The target is a heavy-metal-associated domain-containing protein from Flavobacteriaceae, or possibly one domain of it: MKNISLNIPDMQSAHCQMRVKNAIQDIDGISIDKVEPGTVSFTVANEQSQVLAIHAIEQAGYTVNPSDNQDTANDAPACCTTK

The starting design is an antibody Fv, with its heavy chain (HC) and light chain (LC) each numbered sequentially: VH: EVQLVESGGGLIQPGGSLRLSCAASGLTLSRYQISWVRQAPGKGLEWVSVISTVGITDYADSVKGRFTISRDNSKNTLYLQMNSLRAEDTAVYYCARLGVSSSSWGQGTLVTVSS VL: DIQMTQSPSSLSASVGDRVTITCQASQDIDGDVNWYQQKPGKAPKLLIYDASKLQTGVPSRFSGSGSGTDFTFTISSLQPEDIATYYCQQMYNYPYTFGQGTRLEIK

Modelled complex:
Amino acid sequence: MKNISLNIPDMQSAHCQMRVKNAIQDIDGISIDKVEPGTVSFTVANEQSQVLAIHAIEQAGYTVNPSDNQDTANDAPACCTTK
Amino acid sequence: EVQLVESGGGLIQPGGSLRLSCAASGLTLSRYQISWVRQAPGKGLEWVSVISTVGITDYADSVKGRFTISRDNSKNTLYLQMNSLRAEDTAVYYCARLGVSSSSWGQGTLVTVSS
Amino acid sequence: DIQMTQSPSSLSASVGDRVTITCQASQDIDGDVNWYQQKPGKAPKLLIYDASKLQTGVPSRFSGSGSGTDFTFTISSLQPEDIATYYCQQMYNYPYTFGQGTRLEIK
Repeated sequence: MKNISLNIPDMQSAHCQMRVKNAIQDIDGISIDKVEPGTVSFTVANEQSQVLAIHAIEQAGYTVNPSDNQDTANDAPACCTTK
Repeated sequence: EVQLVESGGGLIQPGGSLRLSCAASGLTLSRYQISWVRQAPGKGLEWVSVISTVGITDYADSVKGRFTISRDNSKNTLYLQMNSLRAEDTAVYYCARLGVSSSSWGQGTLVTVSS
Repeated sequence: DIQMTQSPSSLSASVGDRVTITCQASQDIDGDVNWYQQKPGKAPKLLIYDASKLQTGVPSRFSGSGSGTDFTFTISSLQPEDIATYYCQQMYNYPYTFGQGTRLEIK
């Protein structure tokens, strides 16, 4: 079991929070811990459930910024790339 | 400033292949789902394909099996490999970040499929 | 796939007129609709998101409303620079389908 927290800047309203919750709540191996403005936390049984959750949230049109090391991406966020 | 710049369009015969590129600056492509959207001359917008941040892809039925979306994170570049091209694939092709509260679009690259 | 049926396909109006464009989704998509403006030779520009929210920098004469299946885009007082084609797009699920477009002209 692994605890995952995702930053979702566009998920600020109750409507957006419900949209994100509905996108992931029926995924096998997932248990939603908390949904609050800009953040969703959940527990996953395996990495595949985490991948499906991120995909479902993005499919709903929301940008997902990982809050911890659930992926090993080396890319800087766009806001951190200055010219 | 976010910039998306498409390239690789041109004239090709039916049955041919073409690879489109979308180079990004001011935006790290691997952190967003990115789409290809096309517009035939004088026609409306048609969503073509998407790649998610976790590498999952999807396609419009009209291009499934012929087009492949991919991304090279080291070059911050999105690709659309188009095979078995048909006259109806003639369009301006845009790469776009499509979100619920924002969007970023390139200026498009023209693909013409004609004998 | 979710179809977005946009009406009218074209329309002509005078400066200062109130302009209304509609989109109907083939299924309930909550409020997950964006509205875009596209001027000739340019990429589309997002005006309205989440059915009713105005994008930063977009003039307040533009507005949107609706939920479920029926959505409306309004220009309260048409300006000469509003000549463009307008599209709705659903963001509920893949494929992110667009309406057919409404070509707006000034008389």

All structures and binding outcomes described here are computed predictions, with no experimental measurement behind them.

The first trial combines HC I56S in CDR-H2 with LC Y96K in CDR-L3. In silico, affinity declines relative to the starting design, which remains the current lead. There, HC I56 rests against target H55, and LC Y96 hydrogen-bonds to the backbone of target E58 and Q59. The variant cannot be placed reliably, so the loss of these helix contacts is only a plausible explanation.

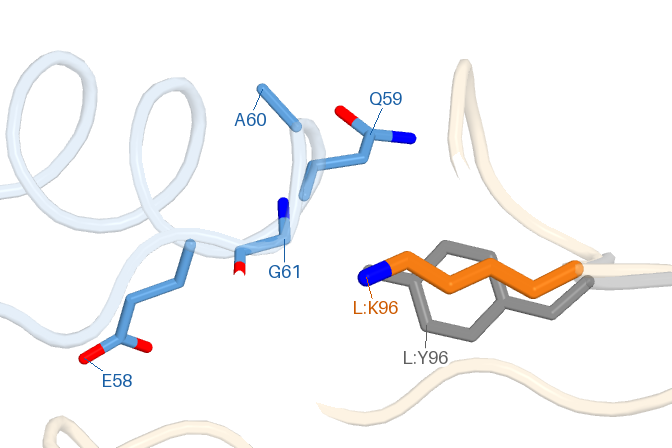
LC Y96K is superimposed on the starting pose beside target E58, Q59, A60 and G61, with the old side chain gray, the new one orange and target residues blue. These views use one predicted model apiece and draw its polar contacts as dashes; only those that persist from model to model count as bonds in the text.

Trial 2 pairs LC G31M in CDR-L1 with LC K53N in CDR-L2. Predicted affinity for the target increases, and the variant becomes the current lead. The glycine only grazes target H15, whereas the methionine packs against it, as suits a flexible nonpolar side chain beside a ring. LC position 53 makes no persistent contact in either form. The new packing is the likelier cause, although the pose also shifts and neither mutation is tested alone.

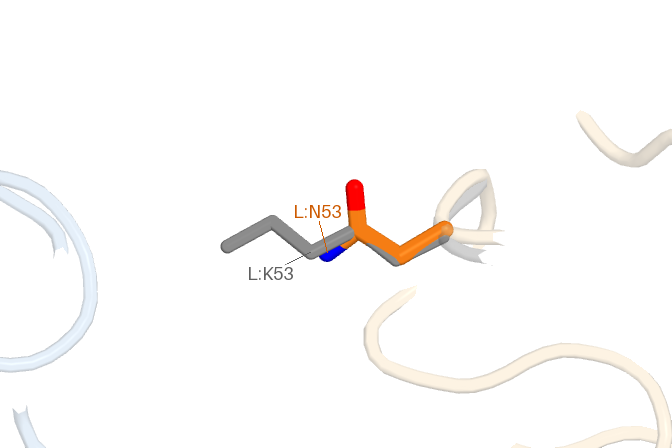
LC K53N is shown with the old binder superimposed on the new pose and no target residue near enough to draw.

Trial 3 makes a single mutation, HC G99T in CDR-H3. In a word, the prediction is better, and the threonine is carried forward. It lightly contacts target D10, G61 and T63, where glycine only brushes G61, and HC R97 gains a hydrogen bond to target T63. The benefit may be partly indirect, with the more constrained residue settling CDR-H3 against the target's loops.

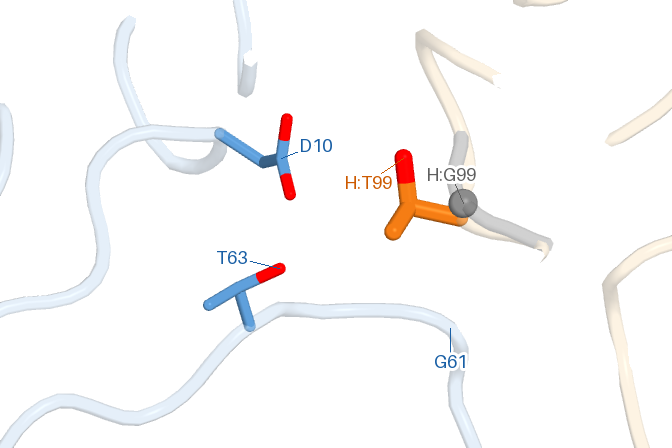
HC G99T is shown near target D10, G61 and T63, with the old binder superimposed on the new pose.

Trial 4 introduces HC S52Q in CDR-H2 and LC M91L in CDR-L3. Computed affinity improves over the current lead, and both are kept. The serine scarcely reaches target H55 and E58, but the longer glutamine lies against both and hydrogen-bonds to the side chain and backbone of H55. LC position 91 remains marginal to the interface. The contacts point to the glutamine's reach, without excluding a contribution from the leucine.

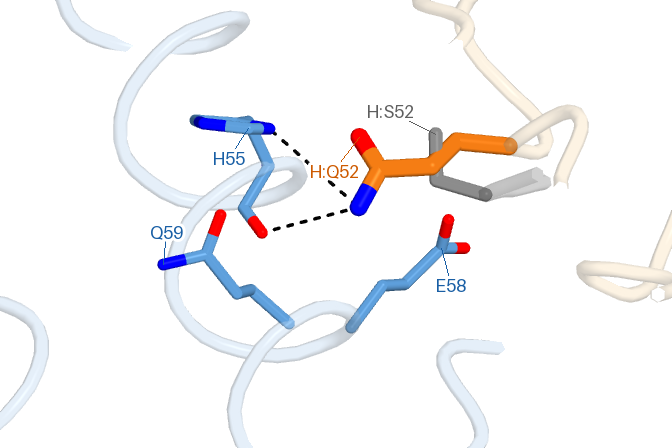
HC S52Q is shown beside target H55, E58 and Q59.

Trial 5 couples the framework mutation LC Y49V with LC Y96K. Predicted affinity decreases sharply, and the pair is discarded. In the current lead, LC Y49 lies along P77, A78 and C79 in the target's tail and hydrogen-bonds to the A78 backbone, whereas valine reaches only C79. The lysine keeps the backbone bond to target Q59 but loses that to E58. HC Q52 and LC N93 also lose packing on the same helix, suggesting a wider loosening.

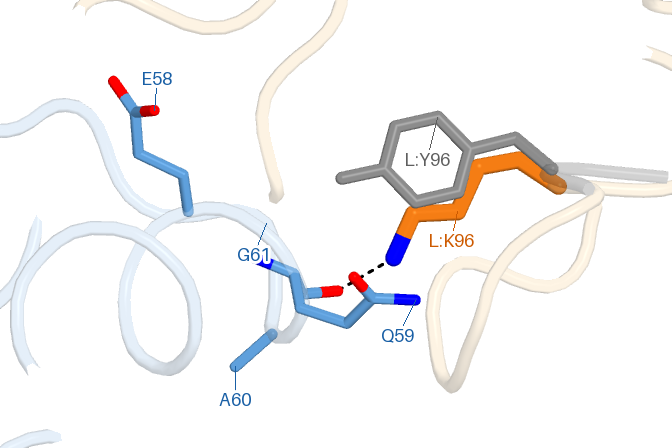
LC Y96K is shown beside target E58, Q59, A60 and G61.

Trial 6 brings together HC R31E, HC T99G, HC S101E and LC Y92F. The prediction is, in short, far worse, and the current lead stands. In the lead, HC R31 forms a salt bridge with target D68, HC S101 hydrogen-bonds to target D10, HC T99 lies close by, and LC Y92 packs against target R19. Glutamates facing both aspartates could be repelled, but the variant has no dependable pose in which to check this.

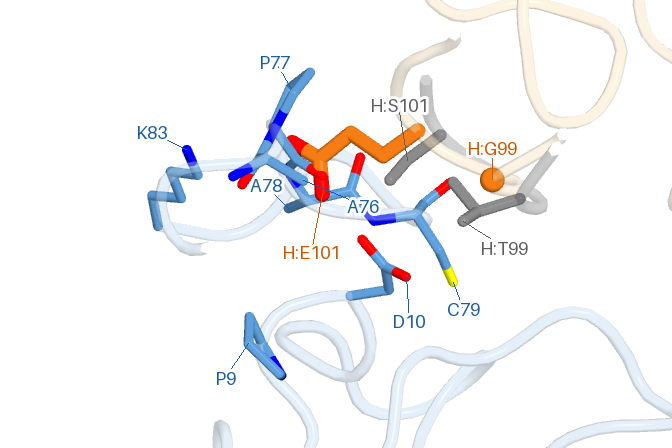
HC S101E and HC T99G are superimposed on the earlier pose near target residues including P9, D10 and C79.

Trial 7 tests HC R31D alone, in CDR-H1. In silico, affinity is on par with the current lead, which is retained. The arginine's salt bridge to target D68 and packing against N69 give way to glancing contacts with target T63, V64 and P66 as the pose shifts. Since even a charge reversal is tolerated, the salt bridge appears dispensable.

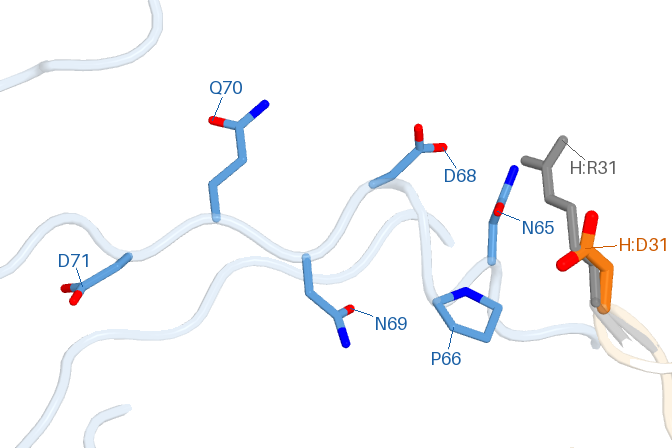
HC R31D is shown near target residues including N65, P66, D68 and N69.

Trial 8 combines HC R31D with HC V100I, HC S102D and LC D32A. Predicted affinity increases, and all four enter the current lead. In CDR-H3, the isoleucine preserves valine's main-chain hydrogen bond to target G61 and its packing against G61 and Y62, though not against D10. HC D31 makes only light contacts, and HC D102 makes none that persist. The pose shifts, the salt bridges to target R19 and D68 disappear, and HC R97 loses its bond to target T63. Isoleucine may fit the loop more snugly, but the contacts do not explain the gain.

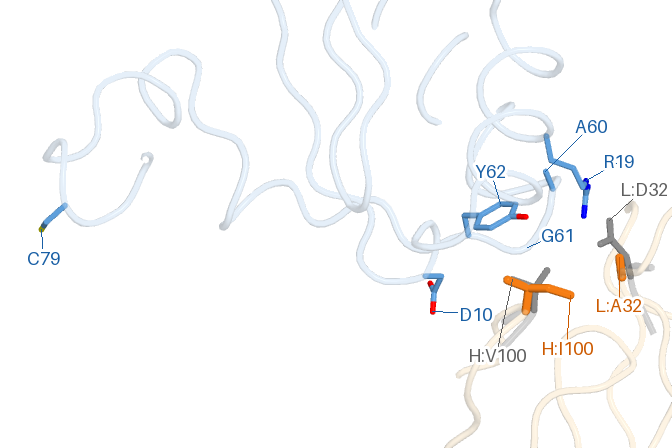
HC V100I and LC D32A are shown with target residues including D10, R19, G61 and Y62.

Trial 9 applies HC Q33R, HC Q52S, HC I100Y and LC Y94N. Put briefly, the modelled result is much worse, and none is kept. Each replaces a contact residue: HC Q33 bonds to the backbone of target E58, HC Q52 engages target H55, HC I100 sits on target G61 and Y62, and LC Y94 covers target Q59. No reliable pose emerges, though crowding by the larger arginine and tyrosine is one possible cause.

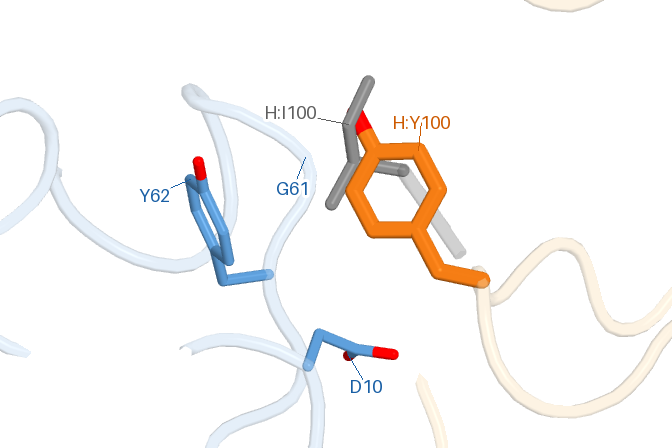
HC I100Y is superimposed on the earlier pose beside target D10, G61 and Y62.

Trial 10 alters CDR-L3 through LC L91A and LC Y96D. Computed affinity falls far below that of the current lead, which is unchanged. In the lead, LC Y96 hydrogen-bonds to the backbone of target E58, Q59 and G61, with LC L91 loosely alongside. The variant's placement is uncertain, but aspartate is probably too short for these bonds and, when charged, cannot donate to a carbonyl. Shrinking both residues may also leave a cavity.

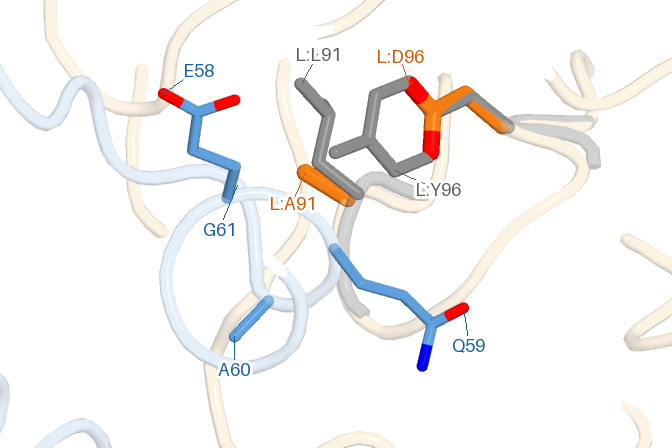
LC Y96D and LC L91A are superimposed on the earlier pose beside target E58, Q59, A60 and G61.

Trial 11 comprises HC D31Y, HC Y32F, LC Y92I and LC Y94A. Predicted affinity decreases steeply, and the set is dropped. The new HC Y31 packs against target P66, and HC F32 preserves the contact with target T63. The light chain, however, gives up aromatic packing on target R19 and Q59. LC Y96 loses its backbone bonds to target E58 and G61, as does HC Q52 to target H55. These losses seem to outweigh the gains, which include a salt bridge from LC D50 to target R19.

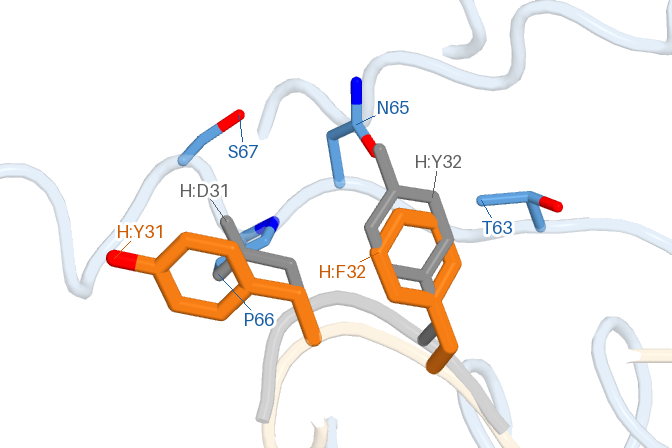
HC D31Y and HC Y32F are shown beside target T63, N65, P66 and S67.

Trial 12 joins LC M31A to LC Y96K. In a word, the prediction is worse, so the current lead stays. Alanine forfeits the methionine's packing against target H15, and lysine again bonds to the backbone of target Q59 alone. Target R19 gains LC D50 as a partner but loses contact with LC D30. A flexible lysine apparently substitutes poorly for a hydroxyl held on a rigid ring, although the lost methionine may also matter.

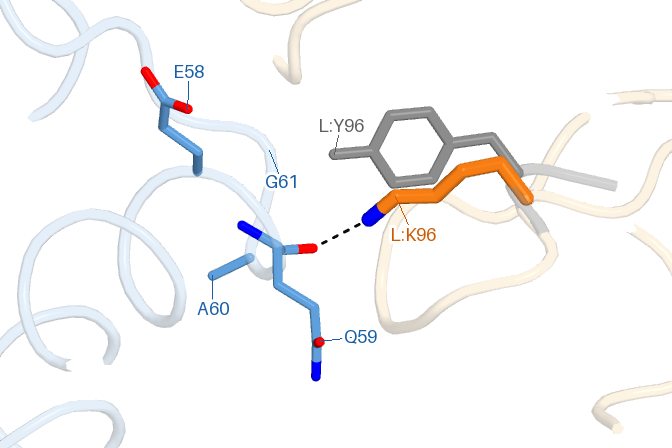
LC Y96K is shown with target E58, Q59, A60 and G61.

Trial 13 introduces HC Q33W, LC D30I and LC Y94F. In silico, affinity declines greatly relative to the current lead, and the variant is set aside. In the lead, these positions contact target E58, R19 and Q59, respectively. Tryptophan may be too bulky to reproduce glutamine's bond to the E58 backbone, and the other mutations remove polar groups near polar partners. Without a trustworthy pose, both readings remain conjecture.

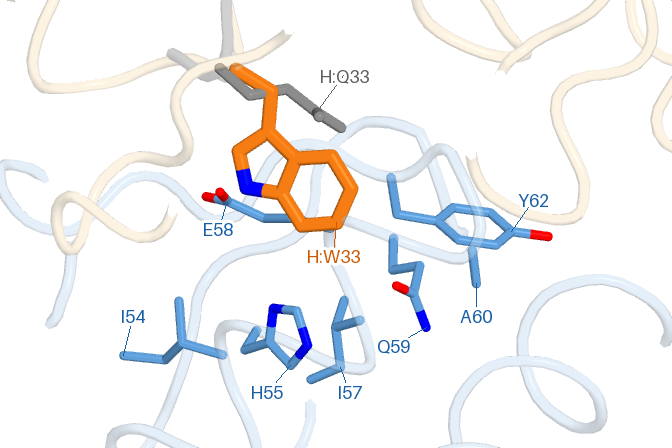
HC Q33W is superimposed on the earlier pose near target residues including H55, E58, Q59 and Y62.

Trial 14 pairs HC Q52W with LC N93Y. Expected affinity decreases sharply, and neither is adopted. Tryptophan spreads over target H55, E58 and Q59 but lacks glutamine's hydrogen bonds to H55. Tyrosine only skims target Q59, to which asparagine is hydrogen-bonded, and HC Q33 loses its bond to the target E58 backbone. Large rings here may disturb the neighbouring polar contacts despite adding surface.

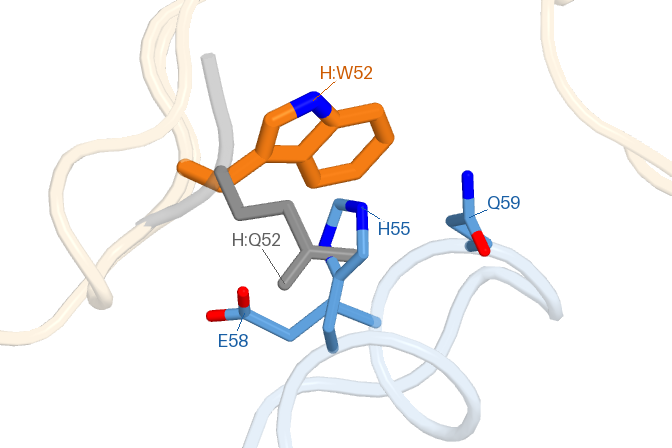
HC Q52W is shown beside target H55, E58 and Q59.

Trial 15 combines HC Q52H, HC T53R and HC T99H. The computed verdict is much worse, leaving the current lead in place. In the lead, HC T53 holds target E58 through both main-chain and side-chain hydrogen bonds, while HC Q52 bonds to target H55 and HC T99 to target D10. The variant has no well-defined pose. Arginine would complement the glutamate's charge, but the compact geometry of the threonines may count for more.

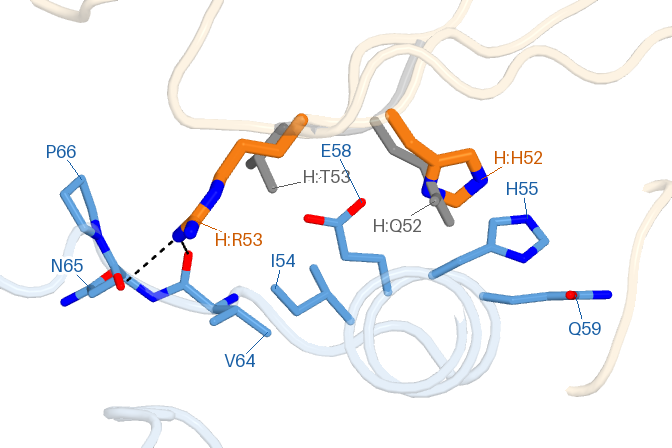
HC T53R and HC Q52H are shown near target residues including H55, E58 and P66.

Trial 16 makes the mutations LC L91H and LC Y96F. Modelled affinity drops far below that of the current lead, and both are rejected. Phenylalanine retains the ring but lacks the hydroxyl with which tyrosine can bond to the backbone of target E58, Q59 and G61. Histidine puts a polar ring where leucine makes only light contact. The missing hydroxyl is a reasonable explanation, but the variant cannot be positioned with confidence and the effects are not separable.

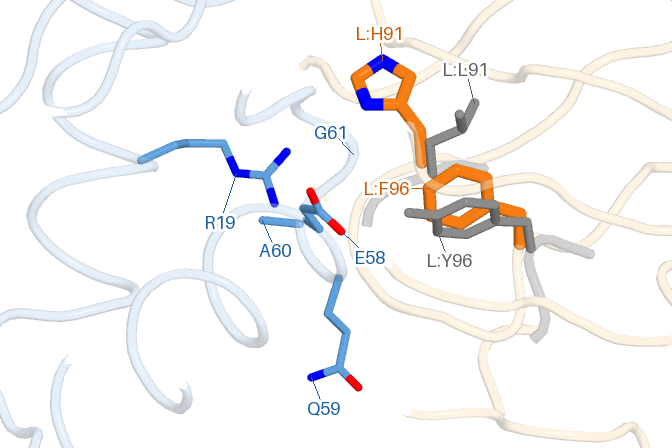
LC Y96F and LC L91H are superimposed on the earlier pose beside target R19, E58, Q59, A60 and G61.

Trial 17 applies HC I34M, HC Q52G and HC T99G. Predicted affinity increases, and the variant becomes the current lead. The glycines surrender hydrogen bonds to target H55 and D10, and HC position 34 has no lasting target contact before or after. LC N93 also releases target Q59, and LC Y96 loses its bond to target G61. In exchange, LC D50 forms a salt bridge with target R19, while target Q59 gains a bond from the LC Y94 backbone and packing from LC Y96. Removing side chains may let the light chain seat more favorably, though no single mutation can be credited.

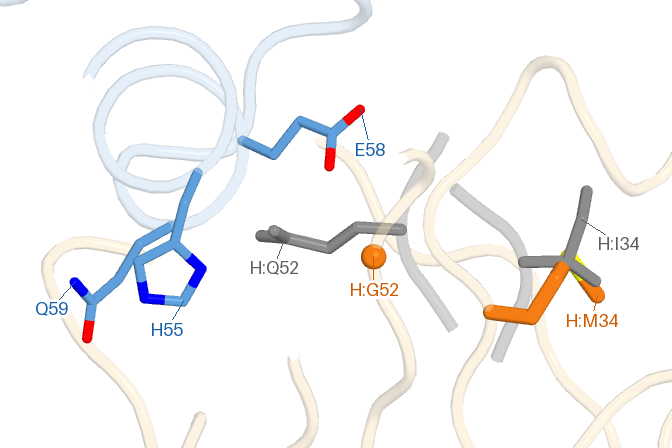
HC Q52G and HC I34M are shown with target H55, E58 and Q59.

Trial 18 brings together HC Y32W, HC R97L, LC D30T and LC Y92H. The prediction is, in short, far worse, and none is carried forward. Tryptophan keeps tyrosine's packing against target T63 but loses its hydrogen bond to D68. Threonine trades a bond to target H15 for one to R19, and the LC D50 salt bridge disappears. These polar losses may contribute. HC position 97 makes no stable target contact and LC position 92 only faint ones, so the contacts leave their roles unexplained.

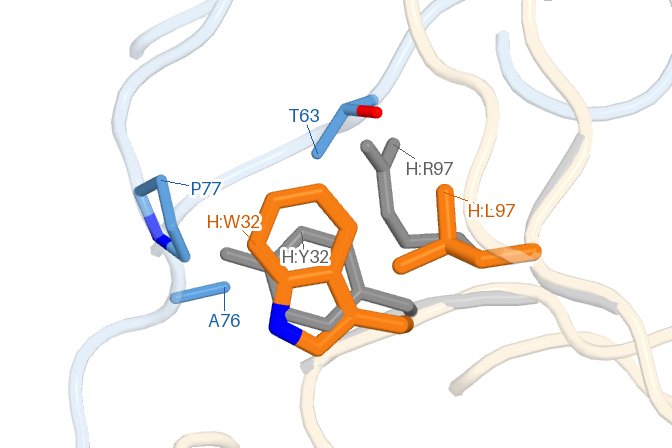
HC Y32W and HC R97L are shown near target T63, A76 and P77, with the old binder superimposed on the new pose.

The best design overall is that of trial 17, which has a confidently modelled interface and is predicted to bind far better than the start. It carries HC R31D, I34M, S52G, V100I and S102D, together with LC G31M, D32A, K53N and M91L, while HC position 99 has returned to glycine. Its sequence is: VH: EVQLVESGGGLIQPGGSLRLSCAASGLTLSDYQMSWVRQAPGKGLEWVSVIGTVGITDYADSVKGRFTISRDNSKNTLYLQMNSLRAEDTAVYYCARLGISDSSWGQGTLVTVSS VL: DIQMTQSPSSLSASVGDRVTITCQASQDIDMAVNWYQQKPGKAPKLLIYDASNLQTGVPSRFSGSGSGTDFTFTISSLQPEDIATYYCQQLYNYPYTFGQGTRLEIK

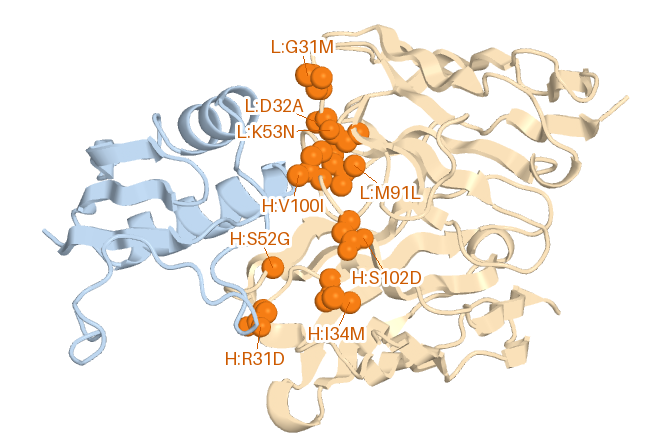
The final complex is shown with the target pale blue, the binder pale orange and the side chains that differ from the start as orange spheres.

The predictions favor a binder centred on target E58 and Q59 and the loop that follows their helix. This region suits precisely placed, uncharged hydrogen-bonding residues: glutamine at HC 33, threonine at HC 53 and tyrosine at LC 96, with another tyrosine at LC 94 covering target H55 and Q59. Branched nonpolar side chains flank them, with HC V54 on target V51 and I54, HC I56 on target H55, and HC I100 on target G61 and Y62. Further out, the models favor a small hydroxyl at HC 101 for target D10, tyrosine at HC 32 for target T63 and D68, methionine at LC 31 for target H15, and aspartates at LC 30 and 50 around target R19. The salt bridges made by HC R31 and LC D32 appear expendable, and HC 52 and 99 accept glycine as well as glutamine and threonine, respectively.

The predictions disfavor large residues at HC 33 and 53, rings at HC 52, 99 and 100, and replacement of the tyrosines at LC 92, 94 and 96. Because these cautions all come from combined mutations, they carry most weight where the pattern recurs, above all at LC 96, where every variant lacking the tyrosine is predicted to bind more weakly.